The starting design was a helical minibinder of 94 residues, modelled against a desulfoferrodoxin ferrous iron-binding domain-containing protein from Candidatus Falkowbacteria.

Target sequence: MEPQKMKDIFNPNDLEKKHTPVIERLGGDKVLVRVGIIPHVMEEAHYIESIELYCNKALIEKKGLKSGMPAEAEFTVVELKEEDVLMARETCNLHGYWESI

Starting design: NEEEEEKEEKAFVIYLLQVLLQLVRRVFREGDNKEEIKRKARKIILNAFKEMGFSELAIKYARKILKALENEDLKEAIKAIKNIIKEVAEELKQ

This is the structural model for those sequences.
């Protein structure tokens, strides 16, 4: 399935702001992925089901989430280098599959 | 409500700077066109700094980022972008 992407980085709509994953490098090998630019709700009827992290197009890990948890996940990327390109994807139970910039 | 709006504006500025950081990394890793990235960088910097009201902080880091990109020093550009992201994040605590 092809993930949805933000169409215009300068004018995202509300759906895009809440669903586009944001990647934060915490230092060393640690990476935090949050969904989204504005925190997504994590309610029983509406929540982020999973977050995936890719490094240089290779899947590192897919982590499942449950309602009530924060819409985020922490990953370890072995030997993460400054020039490595990270990409994240997330699945929302109502709004589908989304990819980071 | 105004406090939440200000947090959204700062989050959006951080987001734009993270997009810029991603673009610079792609040039380094994937060989994207450097002149196109410089043009996009200027647009991103302008938009982000409009949100910051062209503060002395914004102007200081705009100069550093643009100089690094002009010199094609991509590692220095990454460092400068990371530094302003850190500073903007610290302002959210105030």
């Amino acid at each position: 399935m092809e993930p949805q992407k933000m169409k215009d980085i300068f004018n995202p709509n509300d759906l895009e702001k809440k669903h586009t994953p944001v990647i934060e490098r915490l230092g060393g090998d640690k990476v935090l992925v949050r969904v989204g630019i504005i925190p997504h709700v994590m309610e029983e009827a509406h929540y982020i089901e999973s977050i995936e992290l890719y490094c240089n197009k290779a899947l590192i890990e897919k982590k499942g989430l449950k309602s009530g948890m924060p819409a985020e996940a922490e990953f370890t990327v072995v030997e993460l280098k400054e020039e490595d390109v990270l990409m994240a994807r997330e699945t929302c139970n109502l709004h589908g599959y989304w990819e980071s910039i | 409500n105004e406090e939440e709006e200000e947090k959204e504006e700062k989050a959006f500025v951080i987001y734009l700077l993270q997009v810029l950081l991603q673009l610079v990394r792609r040039v380094f890793r994937e060989g994207d066109n450097k002149e196109e990235i410089k043009r996009k960088a200027r647009k991103i910097i302008l938009n982000a700094f409009k949100e910051m009201g062209f503060s002395e902080l914004a102007i200081k880091y705009a100069r550093k980022i643009l100089k690094a990109l002009e010199n094609e020093d991509l590692k220095e550009a990454i460092k400068a972008i990371k530094n302003i992201i850190k500073e903007v994040a610290e302002e959210l605590k105030q």

Helix 1 of the binder supplied most of the interface. Its F12, Y15, L16 and V19 lay across a hydrophobic patch formed by the target's M6, F10, P12, I37 and I101, while helix 2 leaned on target I9 and F10. Farther along helix 1, the binder's R25, R26, F28 and R29 faced the target's acidic E82–D84 loop and neighbouring V85, with helix 4 also reaching that loop. All structures and effects described here came from computation, not from experiment.

## Candidate 1: Y15F/V19M

The binder's Y15 rested on target M6, I37 and I101, and its V19 also touched I101. When Y15F/V19M was examined for binding, the prediction was a loss relative to the starting design, which remained the working design. F15 added target I9 to its contacts and M19 still met I101, but binder K82 stopped packing against target E82. These changes did not reveal which mutation was responsible.

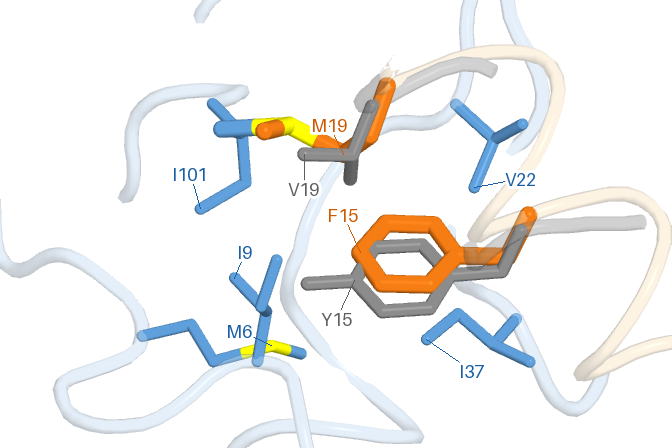
Y15F/V19M near target M6, I9, I37 and I101, with old side chains in gray, new ones in orange and target residues in blue. Only one of the repeated predictions is pictured each time, with dashes for its possible hydrogen bonds; some don't hold up in repeat predictions, and the text doesn't count them.

## Candidate 2: Q22F/R29Q

Binder Q22 hydrogen-bonded to the target backbone at L86 and I101, while R29 formed a salt bridge with target D84 and touched V85. In the computational screen, Q22F/R29Q was predicted to weaken binding. F22 lay against target V85 and I101, and Q29 bonded to target N56. The lost backbone bonds, including one from binder R26, and the missing salt bridge may have outweighed these new contacts.

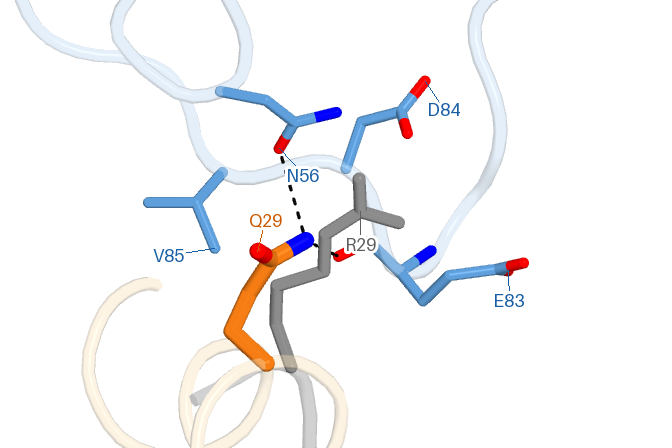
R29Q beside target N56, E83, D84 and V85.

## Candidate 3: R25H

The binder's R25 held target E82 through a salt bridge and a backbone hydrogen bond, despite lying against the target's own positively charged R25. Think of R25H as a large predicted downgrade to binding. No reliable bound arrangement emerged. Histidine, shorter and mostly uncharged, probably could not reproduce arginine's hold on the acidic loop.

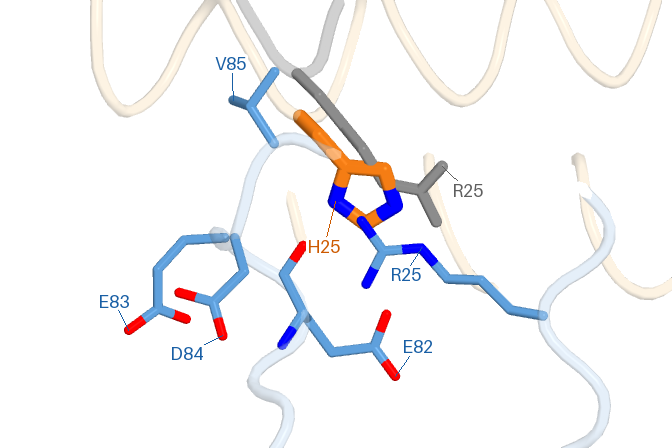
Binder R25H near target R25 and E82–V85.

## Candidate 4: L16M/I44T

Binder L16 and I44 both pressed on target F10, and I44 also met target I9. For L16M/I44T, the computed result was a large loss in binding relative to the working design. The binder could not be placed with confidence. A small, polar threonine may suit this greasy patch poorly, although the methionine could also have contributed.

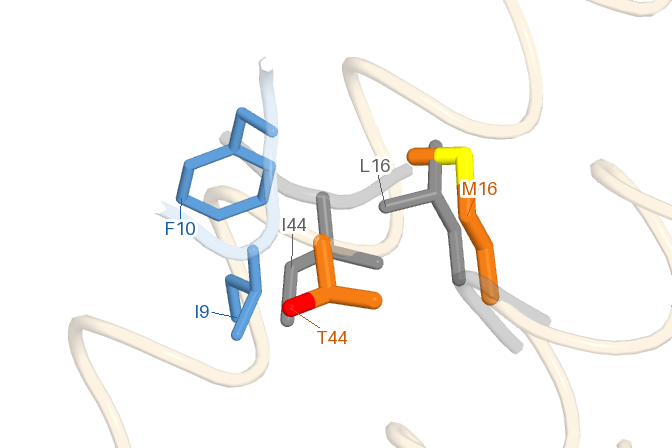
L16M/I44T beside target I9 and F10.

## Candidate 5: F28Y/I78V

Binder F28 leaned on target E83, and binder I78 on target E82. F28Y/I78V was predicted to weaken binding. V78 kept its partner, but Y28 made no lasting contact. The binder's R26 also lost its bond to target I101, and R29 its bridge to target D84, suggesting that this end of helix 1 had shifted.

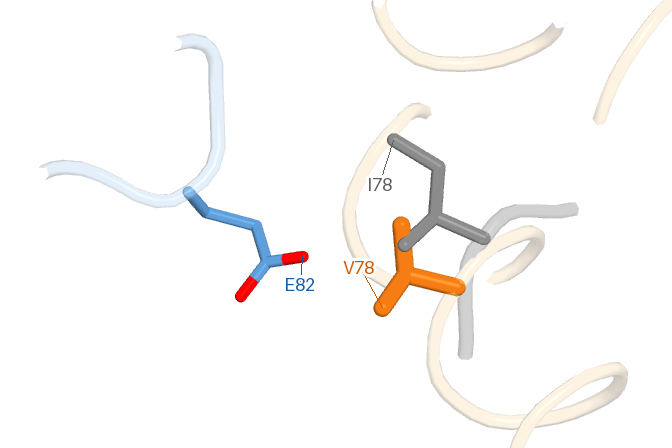
I78V next to target E82.

## Candidate 6: R25Y/R26G/K43A

Besides binder R25 at the acidic loop, this candidate altered R26, which touched target V85 and bonded to the I101 backbone, and K43, which lay on target F10. R25Y/R26G/K43A amounted to a downgrade in modelled binding. Y25 rested against target R25 and E82, and A43 still reached F10, but G26 had no steady partner. Salt bridges from binder positions 25 and 29 vanished along with helix 4's packing, plausibly loosening the hold on the loop.

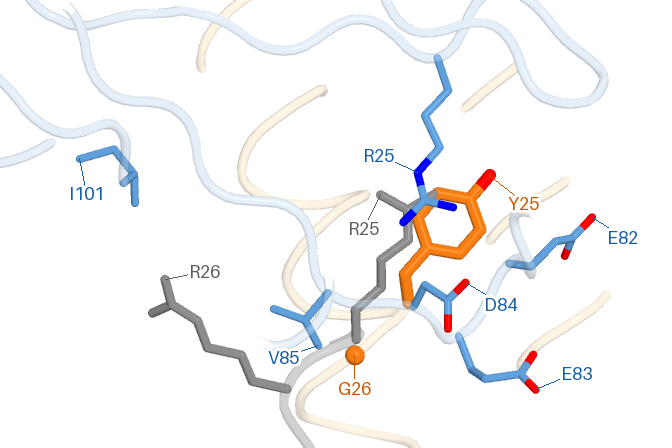
R25Y/R26G near target R25, E82–V85 and I101.

## Candidate 7: R26M/R29K

The binder's R26 and R29 both touched target V85, with polar links to I101 and D84 respectively. Binding of the R26M/R29K variant was computed to fall short of the working design. Both replacements stayed against V85, but neither polar link survived, a likely cause of the loss. Keeping a positive charge at position 29 did not preserve the salt bridge.

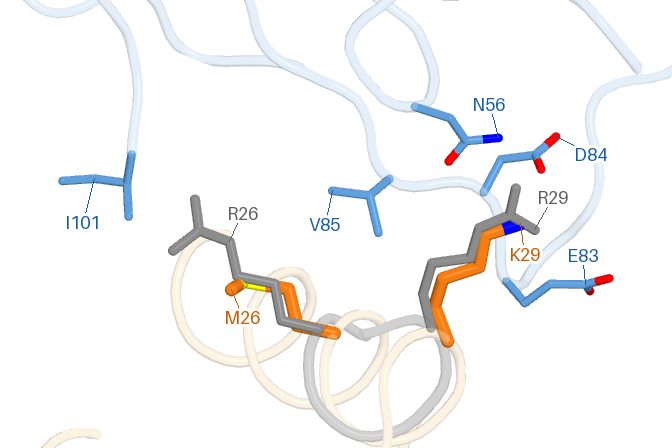
R26M/R29K with target N56, D84, V85 and I101.

## Candidate 8: R29Q

Here binder R29, the partner of target D84 and V85, was mutated alone. The screen predicted that R29Q would weaken binding. Q29 retained V85 and hydrogen-bonded to target N56, which apparently did not repay the loss of the salt bridge and of binder K82's packing against target E82.

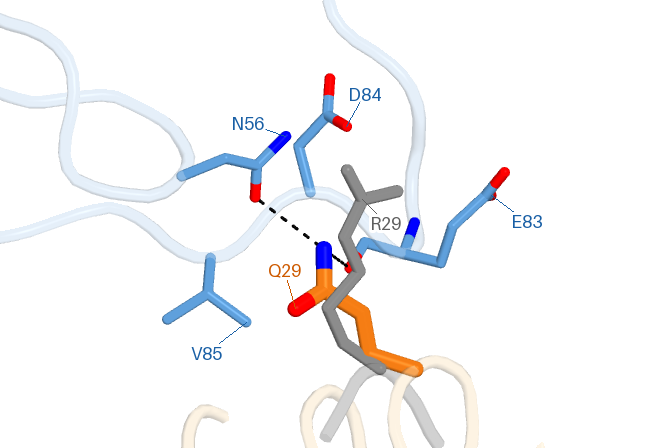
R29Q among target N56, E83, D84 and V85.

## Candidate 9: Q18L

Binder Q18 only grazed V22 and I23 on a target strand. Q18L was an upgrade to predicted binding, and this variant became the working design. L18 brushed the same residues plus target E24, so the contacts explained little. Leucine's hydrophobicity and liking for helices may have helped.

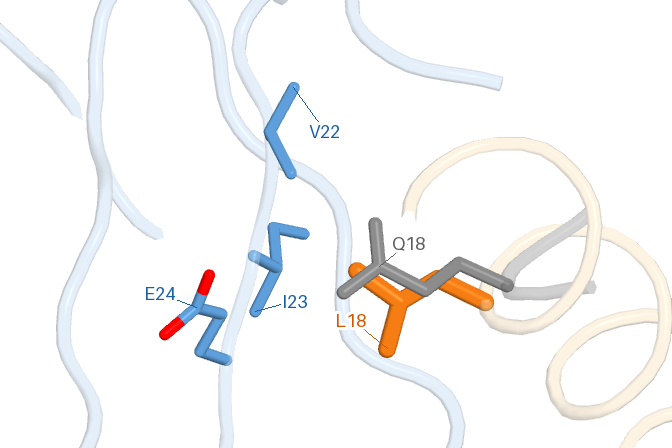
Q18L beside target V22, I23 and E24.

## Candidate 10: R25H

With L18 in place, binder R25 still made its salt bridge and backbone bond to target E82. R25H was examined in this setting, and the result was a large predicted loss in binding. Again no dependable placement was found, consistent with arginine helping to anchor the binder.

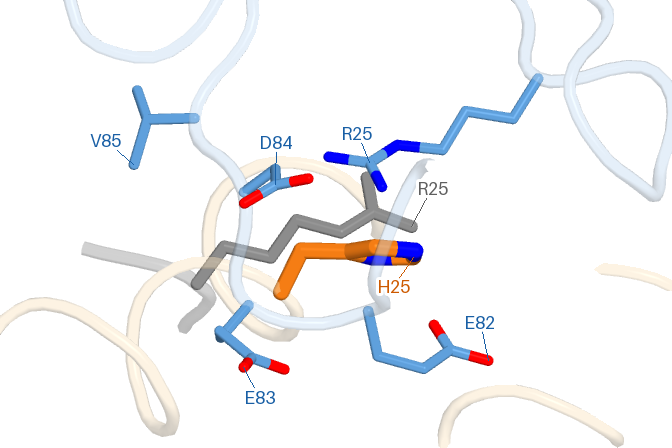
Binder R25H facing target R25 and E82–V85.

## Candidate 11: I44L

Binder I44 sat against target I9 and F10. In the screen, I44L was predicted to weaken binding greatly. L44 touched the same pair, yet binder F28 lost contact with target E83. The local contacts did not explain so large an effect; leucine's different branching may have altered how the helices sat.

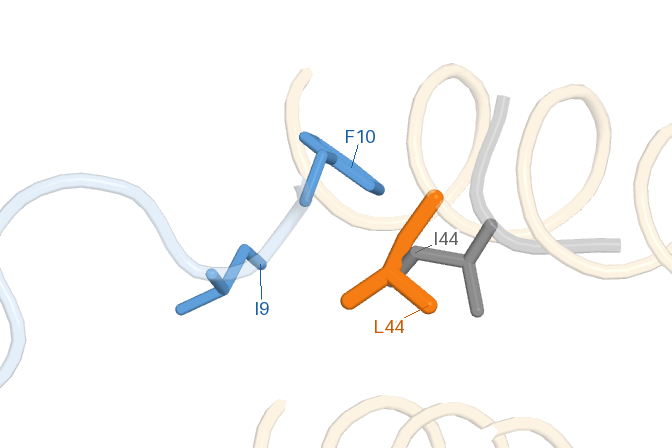
I44L against target I9 and F10.

## Candidate 12: Y15F

Binder Y15, lying on target M6, I37 and I101, was now mutated by itself. Think of Y15F as a predicted upgrade to binding, one that was carried forward. F15 kept those partners, and binder L16 gained target I9. Removing the hydroxyl probably suited the nonpolar surroundings. This cast suspicion on V19M in the first candidate, though that design also lacked L18.

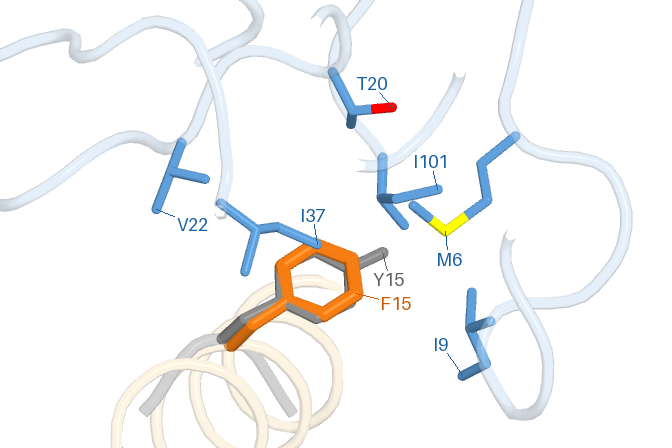
Y15F among target M6, I9, I37 and I101.

## Candidate 13: R26Q

By this stage, binder R26 simply rested on target V85. For R26Q, the modelled result was a loss in binding relative to the working design. Q26 touched V85 too, leaving no clear explanation in the contacts. Arginine's charge may have been useful near the acidic loop.

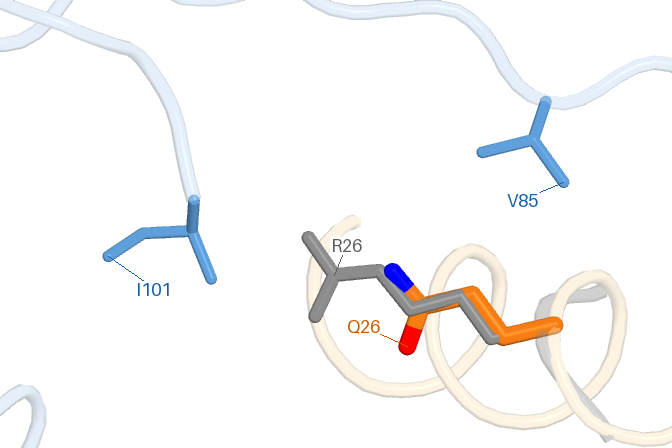
R26Q near target V85 and I101.

## Candidate 14: R25V

Binder R25 remained paired with target E82 and close to target R25. R25V was predicted to weaken binding. V25 touched only target E83, and binder Q22 lost its bond to the target's I101 backbone. Removing the repulsion between the arginines seemingly did not compensate for giving up E82.

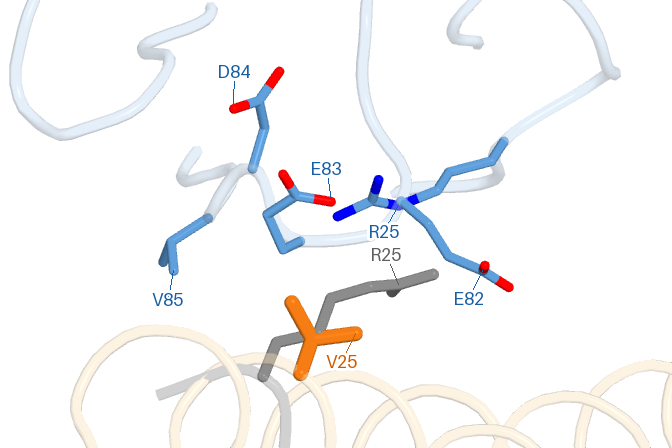
Binder R25V near target R25 and E82–V85.

## Candidate 15: M52A/I65T

Neither M52 in the binder's helix 2 nor I65 in helix 3 consistently touched the target. M52A/I65T proved an upgrade to computed binding, and both mutations joined the working design. The new residues made no steady contact either, so the interface offered no explanation and neither could be credited alone.

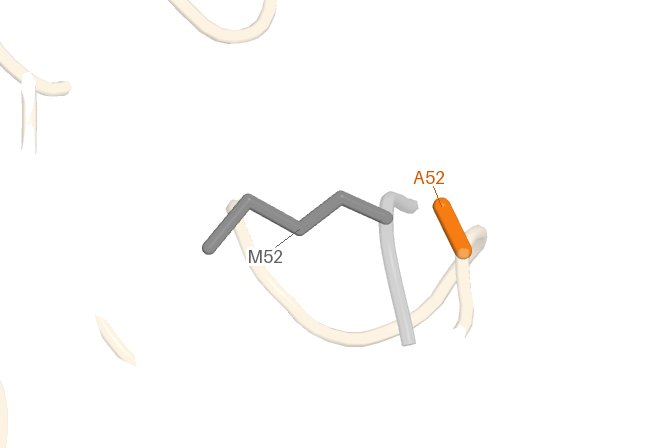
M52A, with no target residue close enough to show.

## Candidate 16: F28M/E51R

Binder F28 lay against target E83, while binder E51 had no regular target partner. Examining F28M/E51R gave a predicted gain in binding over the working design, and both were kept. M28 preserved the E83 contact, and R51 hydrogen-bonded to the backbone of target F10. That new bond was a plausible contributor, but its effect was not separated from the methionine's.

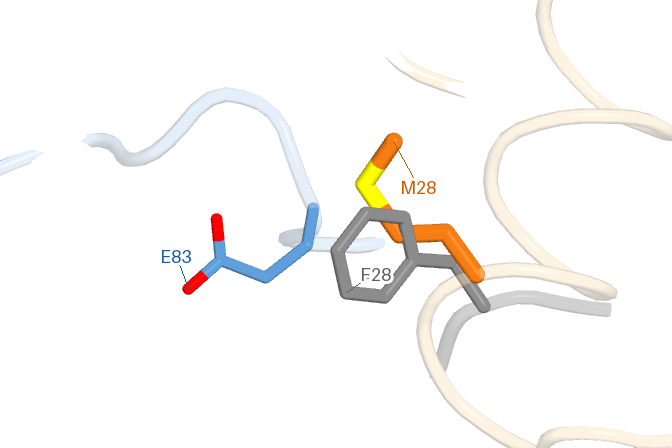
F28M beside target E83.

## Candidate 17: K60E

K60, on the binder's helix 3, had no persistent contact with the target. K60E was predicted to leave binding about unchanged and was not adopted. E60 likewise found no partner, which probably explained why reversing the charge mattered so little.

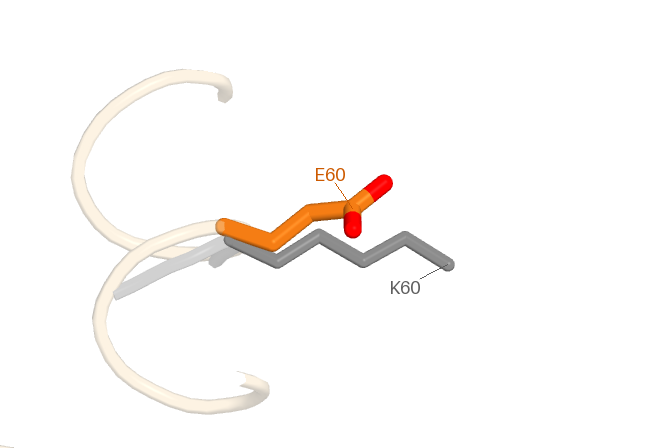
K60E, with no target residue near enough to draw.

## Candidate 18: A11T/Q22H/R29T

Binder A11 skimmed target I37, Q22 bonded to the target backbone at L86 and I101, and R29 engaged target N56, D84 and V85. Think of A11T/Q22H/R29T as an upgrade to predicted binding; all three entered the working design. T11 still only skimmed I37, and H22 kept I101 but released L86. T29 stayed on V85 and bonded to the target's E83 backbone, while binder E30 gained contact with V85. The D84 salt bridge was therefore dispensable in this combination, perhaps because the new contacts compensated.

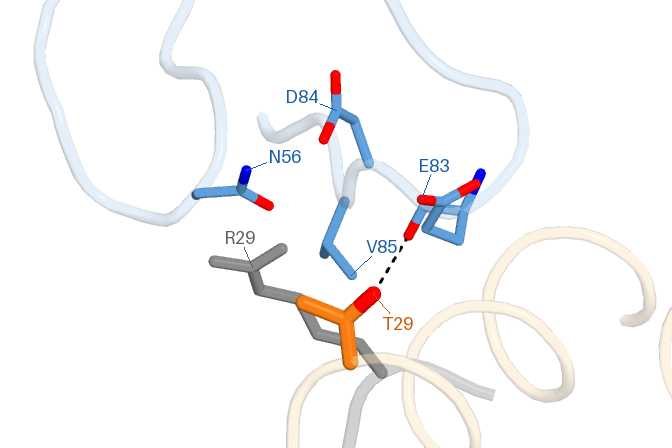
R29T beside target N56, E83, D84 and V85.

## Candidate 19: E5K/R25H

Binder E5 had no steady partner, whereas binder R25 bonded to target E82 and touched target R25 and E83. The predicted result for E5K/R25H was a loss in binding, so the working design stood. K5 made no lasting contact. H25 hydrogen-bonded to target R25 and the E82 backbone, but lacked the salt bridge, and binder E30 left target V85. The missing bridge again seemed a likely cause, although E5K could not be excluded.

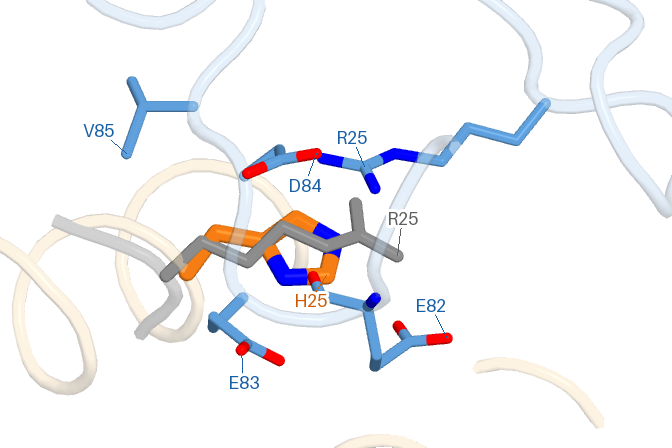
Binder R25H alongside target R25 and E82–V85.

## The resulting design and its lessons

The best design overall was candidate 18, carrying A11T/Y15F/Q18L/Q22H/F28M/R29T/E51R/M52A/I65T. It was predicted to bind far better than the starting design, and its interface was modelled with confidence.

Final sequence: NEEEEEKEEKTFVIFLLLVLLHLVRRVMTEGDNKEEIKRKARKIILNAFKRAGFSELAIKYARKTLKALENEDLKEAIKAIKNIIKEVAEELKQ

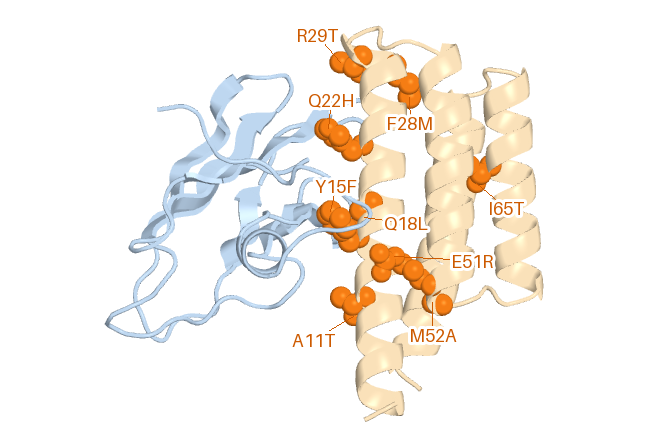
The final complex, with the target in pale blue, the binder in pale orange and side chains that differ from the start as orange spheres.

On the target's hydrophobic patch, the predictions favored nonpolar binder side chains: F12, F15, L16 and V19, with L18 at the edge and isoleucine at 44 against target I9 and F10. Even leucine was a poor substitute at 44. Nearby, binder K43 and N47 also covered F10, and R51 reached its backbone.

At the acidic loop, they favored arginine at binder position 25 to pair with target E82, supported by binder I78 and K82, and arginine at 26 against target V85. The better designs also kept a hydrogen-bonding side chain at 22 for the target's I101 backbone, phenylalanine or methionine at 28 against target E83, and either arginine at 29 or threonine together with T11 and H22.

The predictions argued against replacing binder R25, R26 or I44, and against glutamine at 29. V19M, Q22F, L16M, F28Y, I78V and R29K also warranted caution, though each was tried only alongside another mutation.